How does a small protein grip a surface that is partly oily and partly charged? This site on the target, protein YciN, spans strands, loops and a helical face, with valines, leucines and aromatic rings lying beside lysines and glutamates. Covering the nonpolar groups is favorable, but stripping water from the charges next to them has a cost.

The target sequence is: MQTETLPIKRKQLLEKANKIIRKHDDFIQGMYADDVEQKGEVLVFKGEYFLDSYNLPTTKSTDVFNMFKHLAHILSKKYHLAD

The starting design, a 70-residue minibinder, is: PPWVSFELDKGIPYRVEVDYDPDEVKDNIPSPYIAVIENAKGQRYTVYADIFRSKGKIYLWTPSGTVRIQ

This is the structural model for those sequences.
Amino acid sequence: MQTETLPIKRKQLLEKANKIIRKHDDFIQGMYADDVEQKGEVLVFKGEYFLDSYNLPTTKSTDVFNMFKHLAHILSKKYHLAD
Amino acid sequence: PPWVSFELDKGIPYRVEVDYDPDEVKDNIPSPYIAVIENAKGQRYTVYADIFRSKGKIYLWTPSGTVRIQ
């Protein structure tokens, strides 16, 4: 059995991702995805990570990371980047 | 344990300690991995990360960036 994903452009994928983020119960102010990369079959989202002044993760960074993992889980099953 | 050097998207250098069992890395499914990262000033922190295999490559995904660690 073969599972196929649909091609999608980066801008359209980010719009879908940010709509999911804004509606999610775990949304926090300032959380957003501003880029995405295709790493094999996994879509890796990037955005504001709320890093500290030493560029190390904070508690909000963990919240963003968990959200971006959620996005990868649901969107990688449906789409692949075709820029 | 070996260390892998990488840069964040803004060119900020880091390295990450690589100590994992390749046989436990899942295909296309990011799985929890507790990573130790070191910033450019030599400060070390333990962070929550994910590790996954895709198309024969192994990636570490952290809040500070994603790096191919093979």
């Amino acid at each position: 059995m073969q599972t196929e994903t649909l091609p999608i452009k980066r801008k359209q994928l980010l719009e879908k991702a940010n709509k999911i983020i804004r509606k999610h119960d775990d949304f926090i102010q300032g959380m957003y995805a501003d880029d995405v990369e295709q790493k094999g079959e996994v879509l890796v989202f990037k955005g504001e990570y709320f890093l500290d002044s030493y560029n190390l993760p904070t508690t909000k960074s963990t919240d963003v990371f968990n959200m971006f993992k959620h996005l990868a889980h649901i969107l990688s099953k449906k789409y692949h980047l075709a820029d | 344990p070996p260390w892998v050097s990488f840069e964040l998207d803004k060119g900020i250098p880091y390295r990450v300690e690589v100590d994992y069992d390749p046989d436990e890395v899942k295909d296309n499914i990011p799985s929890p991995y507790i990573a130790v990262i070191e910033n450019a000033k030599g400060q070390r922190y333990t962070v929550y990360a994910d590790i996954f295999r895709s198309k024969g490559k192994i990636y570490l995904w952290t809040p500070s960036g994603t790096v191919r660690i093979q």

Each candidate is compared with the parent sequence, meaning the best design so far. All structures, gains, losses and ties here are computational estimates, not measurements.

## Candidate 1: Reversing a loop charge

How would Lys55 to Asp change the binder's engagement with the target?

Result: Predicted engagement is essentially unchanged. In a binder loop, Lys55 rests against the target's Gly40 and Glu41. Aspartate gives up that packing and brings a negative charge near Glu41. An exposed loop may leave water room to soften the repulsion. The parent sequence keeps its lysine.

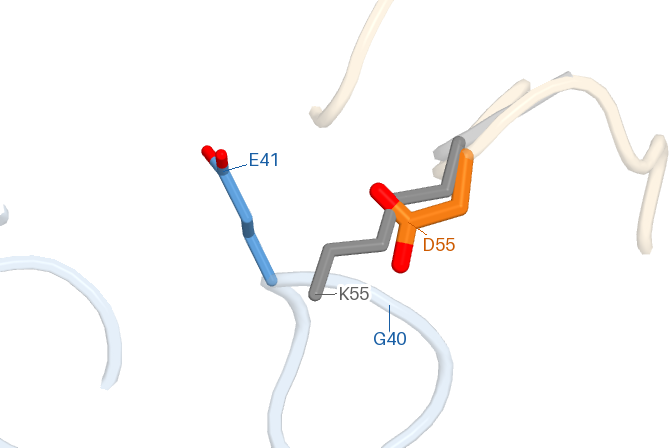
Lys55 to Asp, with the old side chain in gray, the new one in orange, and target residues Gly40 and Glu41 in blue. In every panel, a dashed line is a polar contact in that particular model; the description keeps to bonds found in a majority of the models.

## Candidate 2: Lysine at position 28

Does Asn28 to Lys reduce the binder's affinity for the target?

Result: Yes, predicted affinity decreases. The binder's loop residue Asn28 lies against the target's Glu41 and hydrogen-bonds to it. Lysine looks like a natural partner for glutamate, but this candidate cannot be placed reliably on the target. Perhaps the short amide's fit matters more than opposite charge.

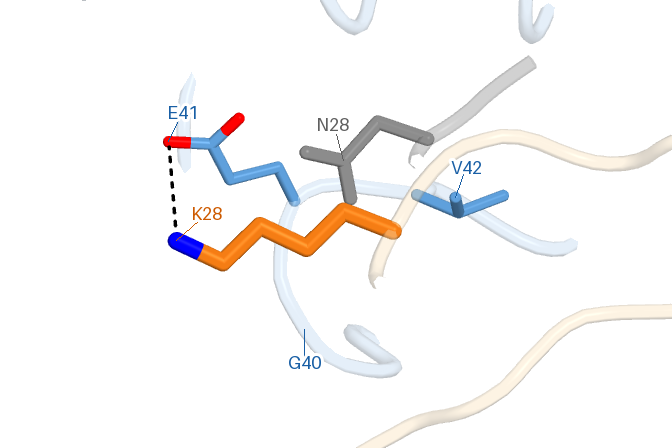
Asn28 to Lys beside target residues Gly40, Glu41 and Val42.

## Candidate 3: A large ring on strand 3

Relative to the parent sequence, is the Ile37 to Trp candidate a tighter or a looser binder?

Result: Neither; computed affinity is about the same. Neither side chain makes a lasting contact with the target from this spot on the binder's third strand, so the added nonpolar surface apparently goes unused. Isoleucine stays.

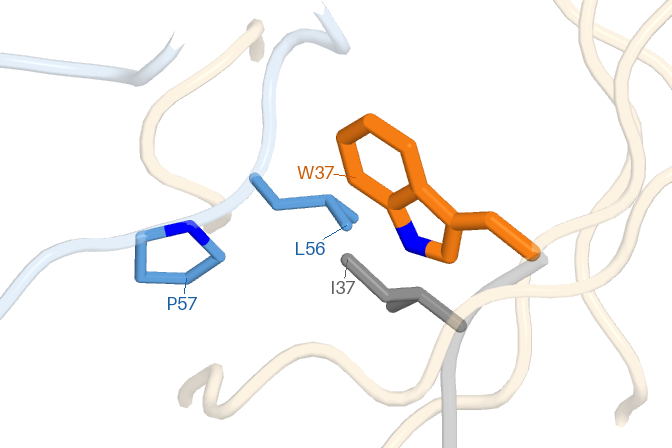
Ile37 to Trp, shown with target residues Leu56 and Pro57.

## Candidate 4: Charges in place of rings

Do Tyr45 to Arg and Phe52 to Asp make this a better binder?

Result: No, a far worse one is predicted. On the binder's fourth strand, Tyr45 touches the target's Leu56, while Phe52 covers the target's Lys39, Val42 and Val44. With both replaced, no dependable bound structure emerges. Charged groups probably suit these largely nonpolar patches poorly, though the loss cannot be assigned to either mutation alone.

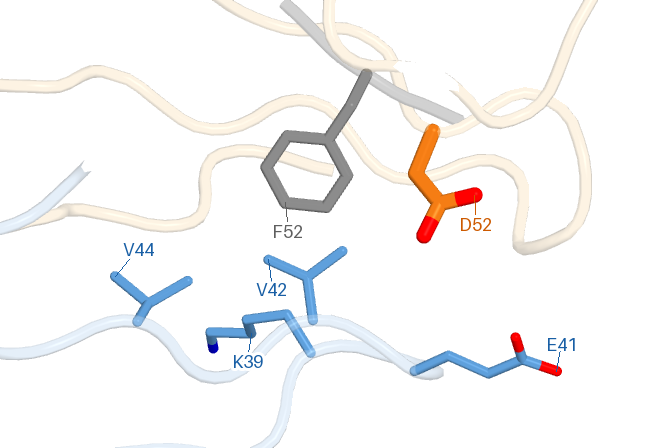
Phe52 to Asp, laid onto the parent's pose, with target residues Lys39, Glu41, Val42 and Val44.

## Candidate 5: Positions 28 and 50

Would Asn28 to Tyr and Asp50 to Asn be worth keeping?

Result: No, modelled binding declines. The binder's Asp50, on strand 4, sits against the target's Phe65 and forms a salt bridge with its Lys69. Asparagine removes the charge behind that bridge, while tyrosine replaces the amide that bonds to the target's Glu41. Either could matter, and the new pose is too uncertain to interpret.

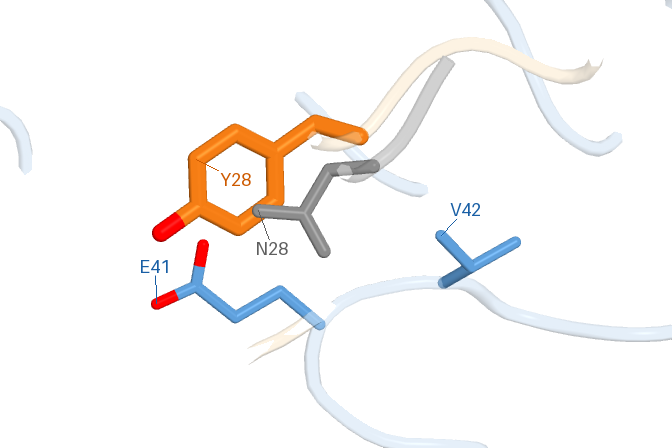
Asn28 to Tyr near target residues Glu41 and Val42.

## Candidate 6: Serine or alanine

Is the Ser54 to Ala candidate a poorer binder than the parent sequence?

Result: Yes, it is predicted to be far poorer. At the end of binder strand 4, Ser54 touches the target's Gly40 and hydrogen-bonds to the backbone of its Glu41. Alanine lacks the hydroxyl, and the candidate has no convincing placement. In this particular parent, that bond may help hold the binder in position.

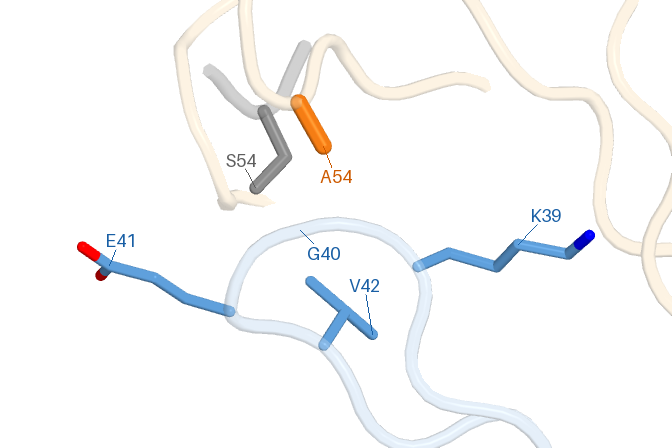
Ser54 to Ala, superimposed on the parent's pose, with target residues Lys39, Gly40, Glu41 and Val42.

## Candidate 7: Proline in a strand

How would Tyr48 to Pro change engagement with the target?

Result: It greatly strengthens predicted engagement. The binder's Tyr48, on strand 4, only grazes the target's Phe65, whereas proline settles against that ring. Proline often disrupts strands, but here its compact shape and restricted backbone may suit the target's helical face. This candidate becomes the parent sequence.

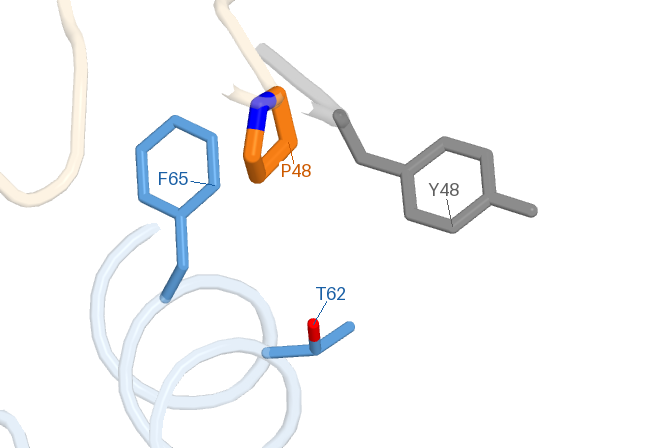
Tyr48 to Pro beside target residues Thr62 and Phe65.

## Candidate 8: Methionine and leucine

Do Tyr14 to Met and Thr66 to Leu reduce affinity?

Result: No, computed affinity rises sharply. On binder strand 2, Met14 reaches the target's Asn55, where tyrosine has no consistent contact. On strand 6, Leu66 presses against the target's Lys39 and Val44, which threonine only brushes.

The binder's Leu8 and Ile12 also meet target Asn55, and its Asn28 now bonds to the backbone of target Glu41. Binder Phe52 and Ser54 let go of target Val44 and Gly40, respectively. Broader packing plausibly explains the gain, but the credit belongs to the pair. Both mutations carry forward.

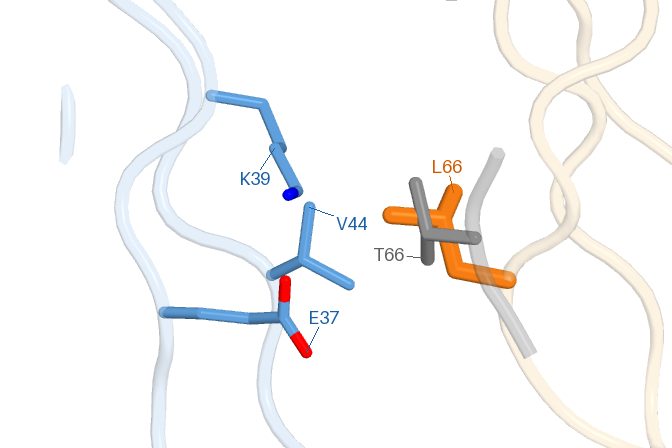
Thr66 to Leu with target residues Glu37, Lys39 and Val44.

## Candidate 9: Acid or amide

Is the Asp50 to Asn candidate a tighter or a looser binder than its parent?

Result: Much looser, by prediction. Asparagine still touches the target's Phe65 but loses both the packing and the salt bridge with its Lys69. Binder Pro48, Trp61 and Pro63 also lose contacts with target Phe65, Tyr49 and Thr62, respectively. Since aspartate and asparagine are nearly the same size, the charge is probably what anchors this region.

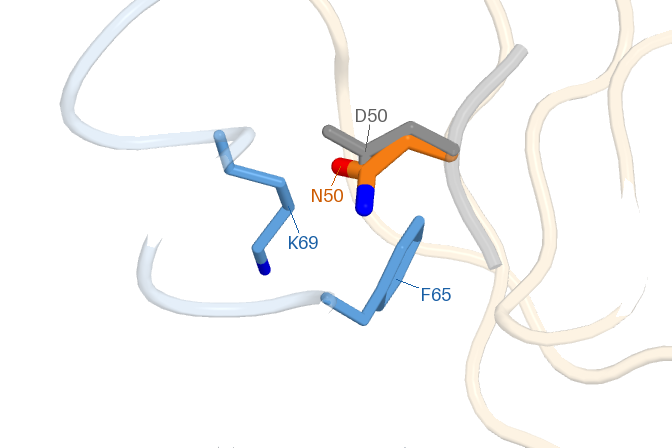
Asp50 to Asn facing target residues Phe65 and Lys69.

## Candidate 10: Smaller side chains on strand 4

Do Tyr45 to Leu and Ser54 to Ala make this a better binder?

Result: Yes, predicted binding improves. The binder's Leu45 keeps tyrosine's contact with target Pro57 but not with Leu56. Its Ala54 rests against target Lys39, whose backbone the serine hydrogen-bonds to in this parent. Binder Ser64 also gains contact with target Leu51.

Ser54 to Ala alone is very costly in candidate 6, where serine has a different partner. The shifted setting may make the hydroxyl dispensable, or Leu45 may compensate. Both mutations join the parent sequence.

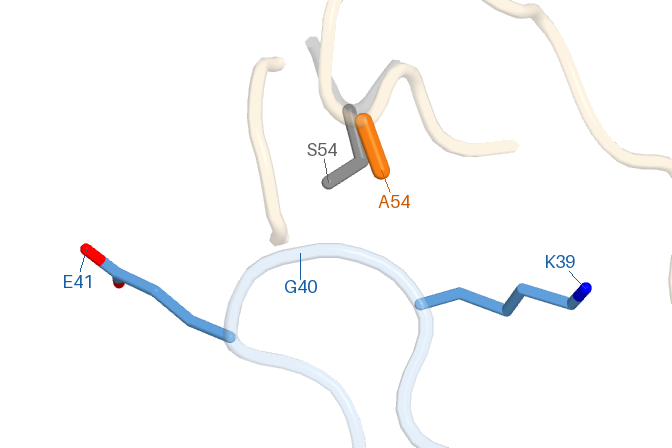
Ser54 to Ala alongside target residues Lys39, Gly40 and Glu41.

## Candidate 11: Where strand 5 meets a loop

If Thr62 to Phe and Pro63 to Glu were adopted, would they be worth keeping?

Result: No, predicted binding falls steeply. The binder's Thr62 only skims the target's Tyr49 and Phe65, but binder Pro63 nestles among target Pro57, Ser61, Thr62 and Phe65. The candidate has no trustworthy pose. Trading that snug ring for a flexible, charged side chain is a likely cause, although phenylalanine may contribute.

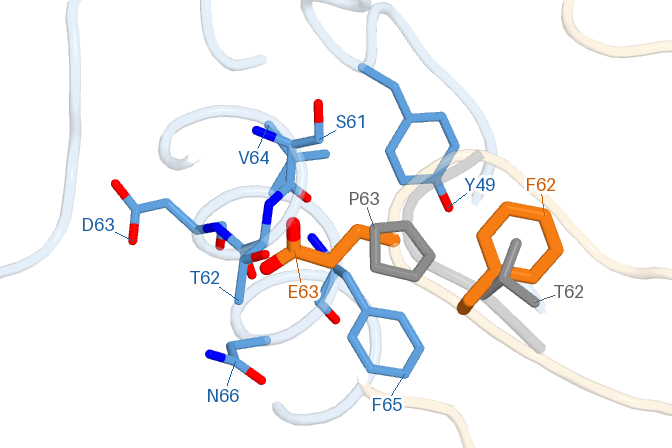
Pro63 to Glu and Thr62 to Phe, laid onto the parent's pose, with target residues including Tyr49, Ser61, Thr62 and Phe65.

## Candidate 12: Moving a branch

Is the Leu66 to Ile candidate a poorer binder than the parent sequence?

Result: No, it is predicted to be about equivalent. Isoleucine keeps the contact with the target's Val44 and drops the one with its Lys39. Covering the valine may therefore be this position's more useful job. Leucine stays.

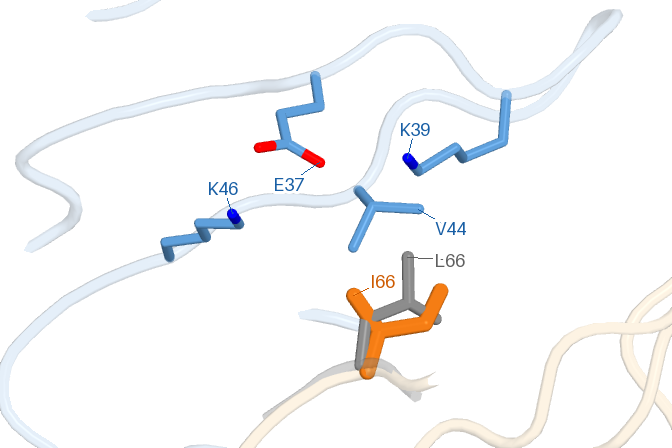
Leu66 to Ile with target residues Glu37, Lys39, Val44 and Lys46.

## Candidate 13: Polar to nonpolar

How would Asn28 to Phe and Thr62 to Val change engagement?

Result: They weaken modelled engagement. The binder's Phe28 reaches target Val42, Ala72 and His73 but gives up the hydrogen bond to the Glu41 backbone, and binder Pro30 leaves target Val42. Valine, like threonine, hardly meets the target. The contacts point toward position 28 without isolating it, suggesting that new nonpolar packing need not repay a lost polar bond.

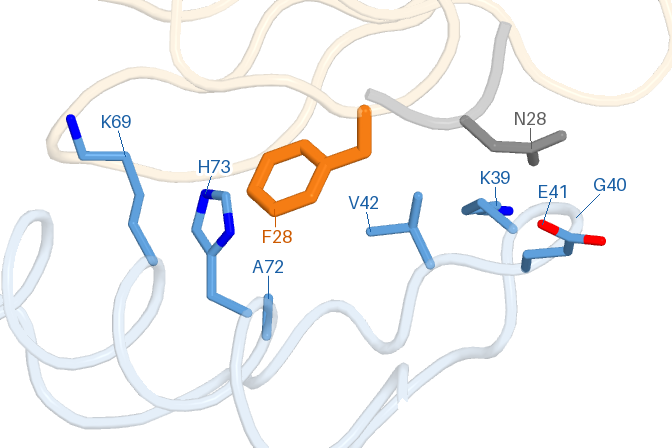
Asn28 to Phe with target residues including Glu41, Val42, Ala72 and His73.

## Candidate 14: Adding a hydroxyl

Does Phe52 to Tyr reduce affinity for the target?

Result: Yes, affinity is expected to decrease. Phenylalanine touches both Lys39 and Val42 on the target, while tyrosine retains only Val42. Binder Ala54 and Lys55 also lose their hold on target Lys39 and Gly40. The hydroxyl needs space and a polar partner, which may nudge this edge of the binder away.

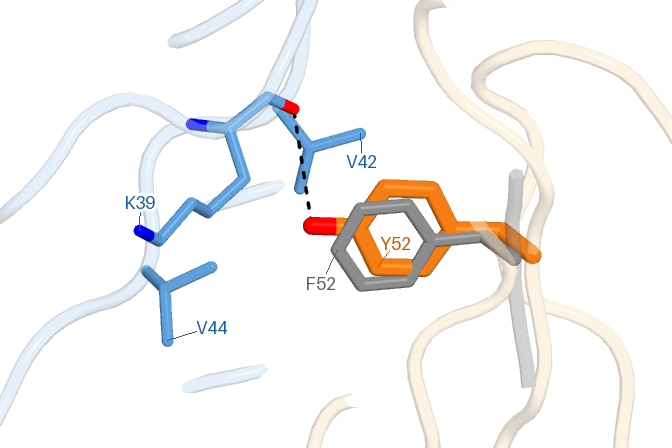
Phe52 to Tyr beside target residues Lys39, Val42 and Val44.

## Candidate 15: Lysine in a different parent

Relative to the current parent sequence, is the Asn28 to Lys candidate tighter or looser?

Result: It is predicted to be looser. This time lysine does form a salt bridge with the target's Glu41, but the hydrogen bond to that residue's backbone disappears, and binder Lys55 leaves target Gly40. A flexible charge pair seems to be worth less here than a well-placed amide.

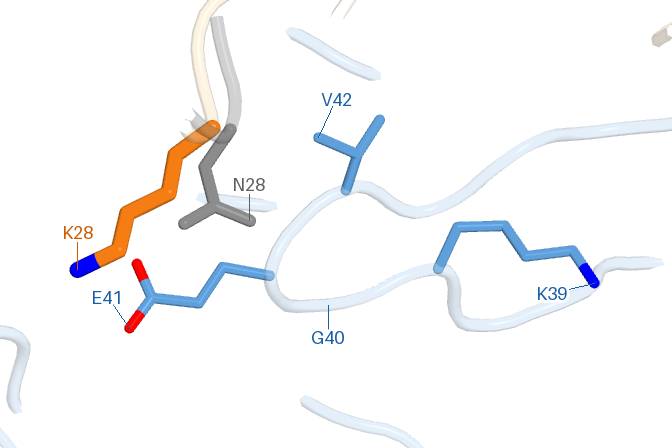
Asn28 to Lys with target residues Lys39, Gly40, Glu41 and Val42.

## Candidate 16: Positions 37 and 63

Do Ile37 to Val and Pro63 to Ser make this a better binder?

Result: No, the prediction is a much worse one. In this parent, binder Ile37 touches target Pro57, whereas the shorter valine merely grazes target Leu56. Serine keeps proline's contacts with target Ser61 and Phe65 but loses Pro57 and Thr62. The hydrogen bond from binder Trp61 to target Tyr49 also goes, as does the contact between binder Ser64 and target Leu51. Both mutations uncover Pro57, so both may contribute.

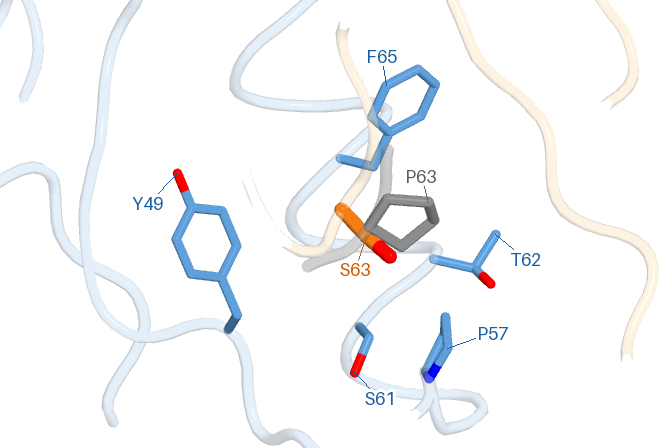
Pro63 to Ser among target residues Tyr49, Pro57, Ser61, Thr62 and Phe65.

## Candidate 17: A ring at position 62

Would Thr62 to Tyr be worth keeping for binding?

Result: Not especially; computed binding barely changes. Tyrosine reaches the target's Pro57, and binder Ile37, Lys41 and Ser64 gain contacts with target Leu56, Tyr54 and Tyr49. Meanwhile, binder Leu8, Met14 and Trp61 lose contacts with target Leu51, Asn55 and Tyr49. The changes appear to cancel, and threonine stays.

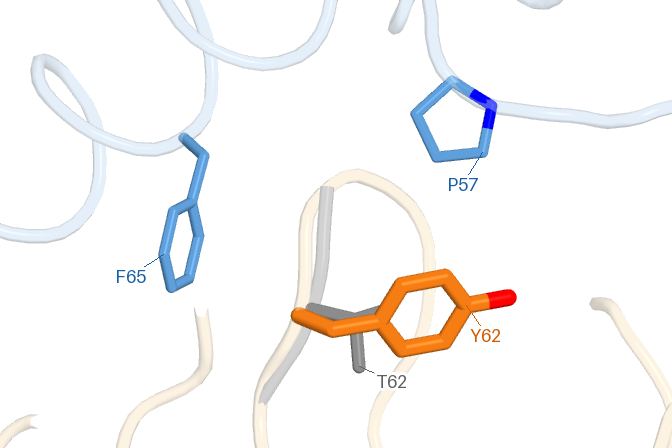
Thr62 to Tyr near target residues Pro57 and Phe65.

## Candidate 18: Tyrosine at position 28

Is the Asn28 to Tyr candidate a poorer binder than the parent sequence?

Result: Yes, predicted binding is poorer. Tyrosine still leans on the target's Glu41 but makes no hydrogen bond to its backbone, and binder Pro30 loses target Val42. Although tyrosine can donate a hydrogen bond, its hydroxyl probably sits too far out to stand in for asparagine's amide.

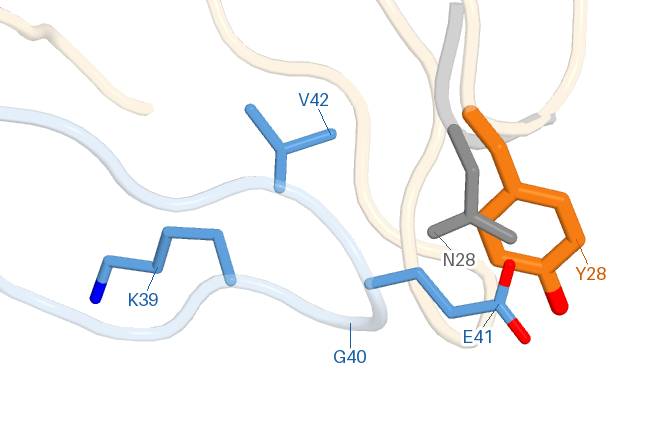
Asn28 to Tyr with target residues Lys39, Gly40, Glu41 and Val42.

## What this target wants

The best design overall is candidate 10, which carries Tyr14 to Met, Tyr45 to Leu, Tyr48 to Pro, Ser54 to Ala and Thr66 to Leu. It is predicted to bind far better than the start, with a confidently modelled interface.

Its sequence is: PPWVSFELDKGIPMRVEVDYDPDEVKDNIPSPYIAVIENAKGQRLTVPADIFRAKGKIYLWTPSGLVRIQ

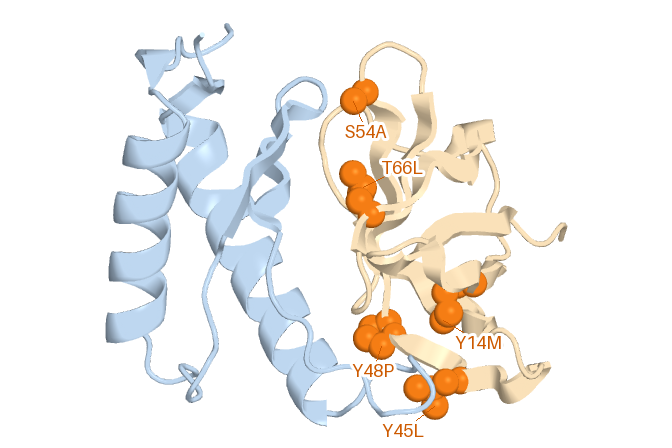
The final complex, with the target in pale blue, the binder in pale orange, and side chains that differ from the start as orange spheres.

Against the target's helical face, the predictions favor compact rings and a well-placed negative charge. Binder Pro48 and Pro63 meet target Phe65, and binder Asp50 pairs with target Lys69. The binder's Trp61 spans target Val44, Phe65, Phe68, Lys69 and Ala72, although no candidate tests it.

Along the target's strands, they favor nonpolar side chains, with binder Phe52 over target Lys39 and Val42, and leucine or isoleucine at binder position 66 over target Val44. The target's Glu41 is best served by the short amide of binder Asn28. Around the target's Asn55 and Pro57, the favored design offers Met14, Ile37 and Leu45, though their separate contributions are unresolved.

The predictions argue against neutralizing binder Asp50, adding a hydroxyl to Phe52, or replacing Asn28 with something longer. On the evidence of paired mutations, they also disfavor charges at binder positions 45 and 52 and polar replacements for Pro63. Position 54 depends on context, so alanine is favored there only alongside the other mutations in the best design.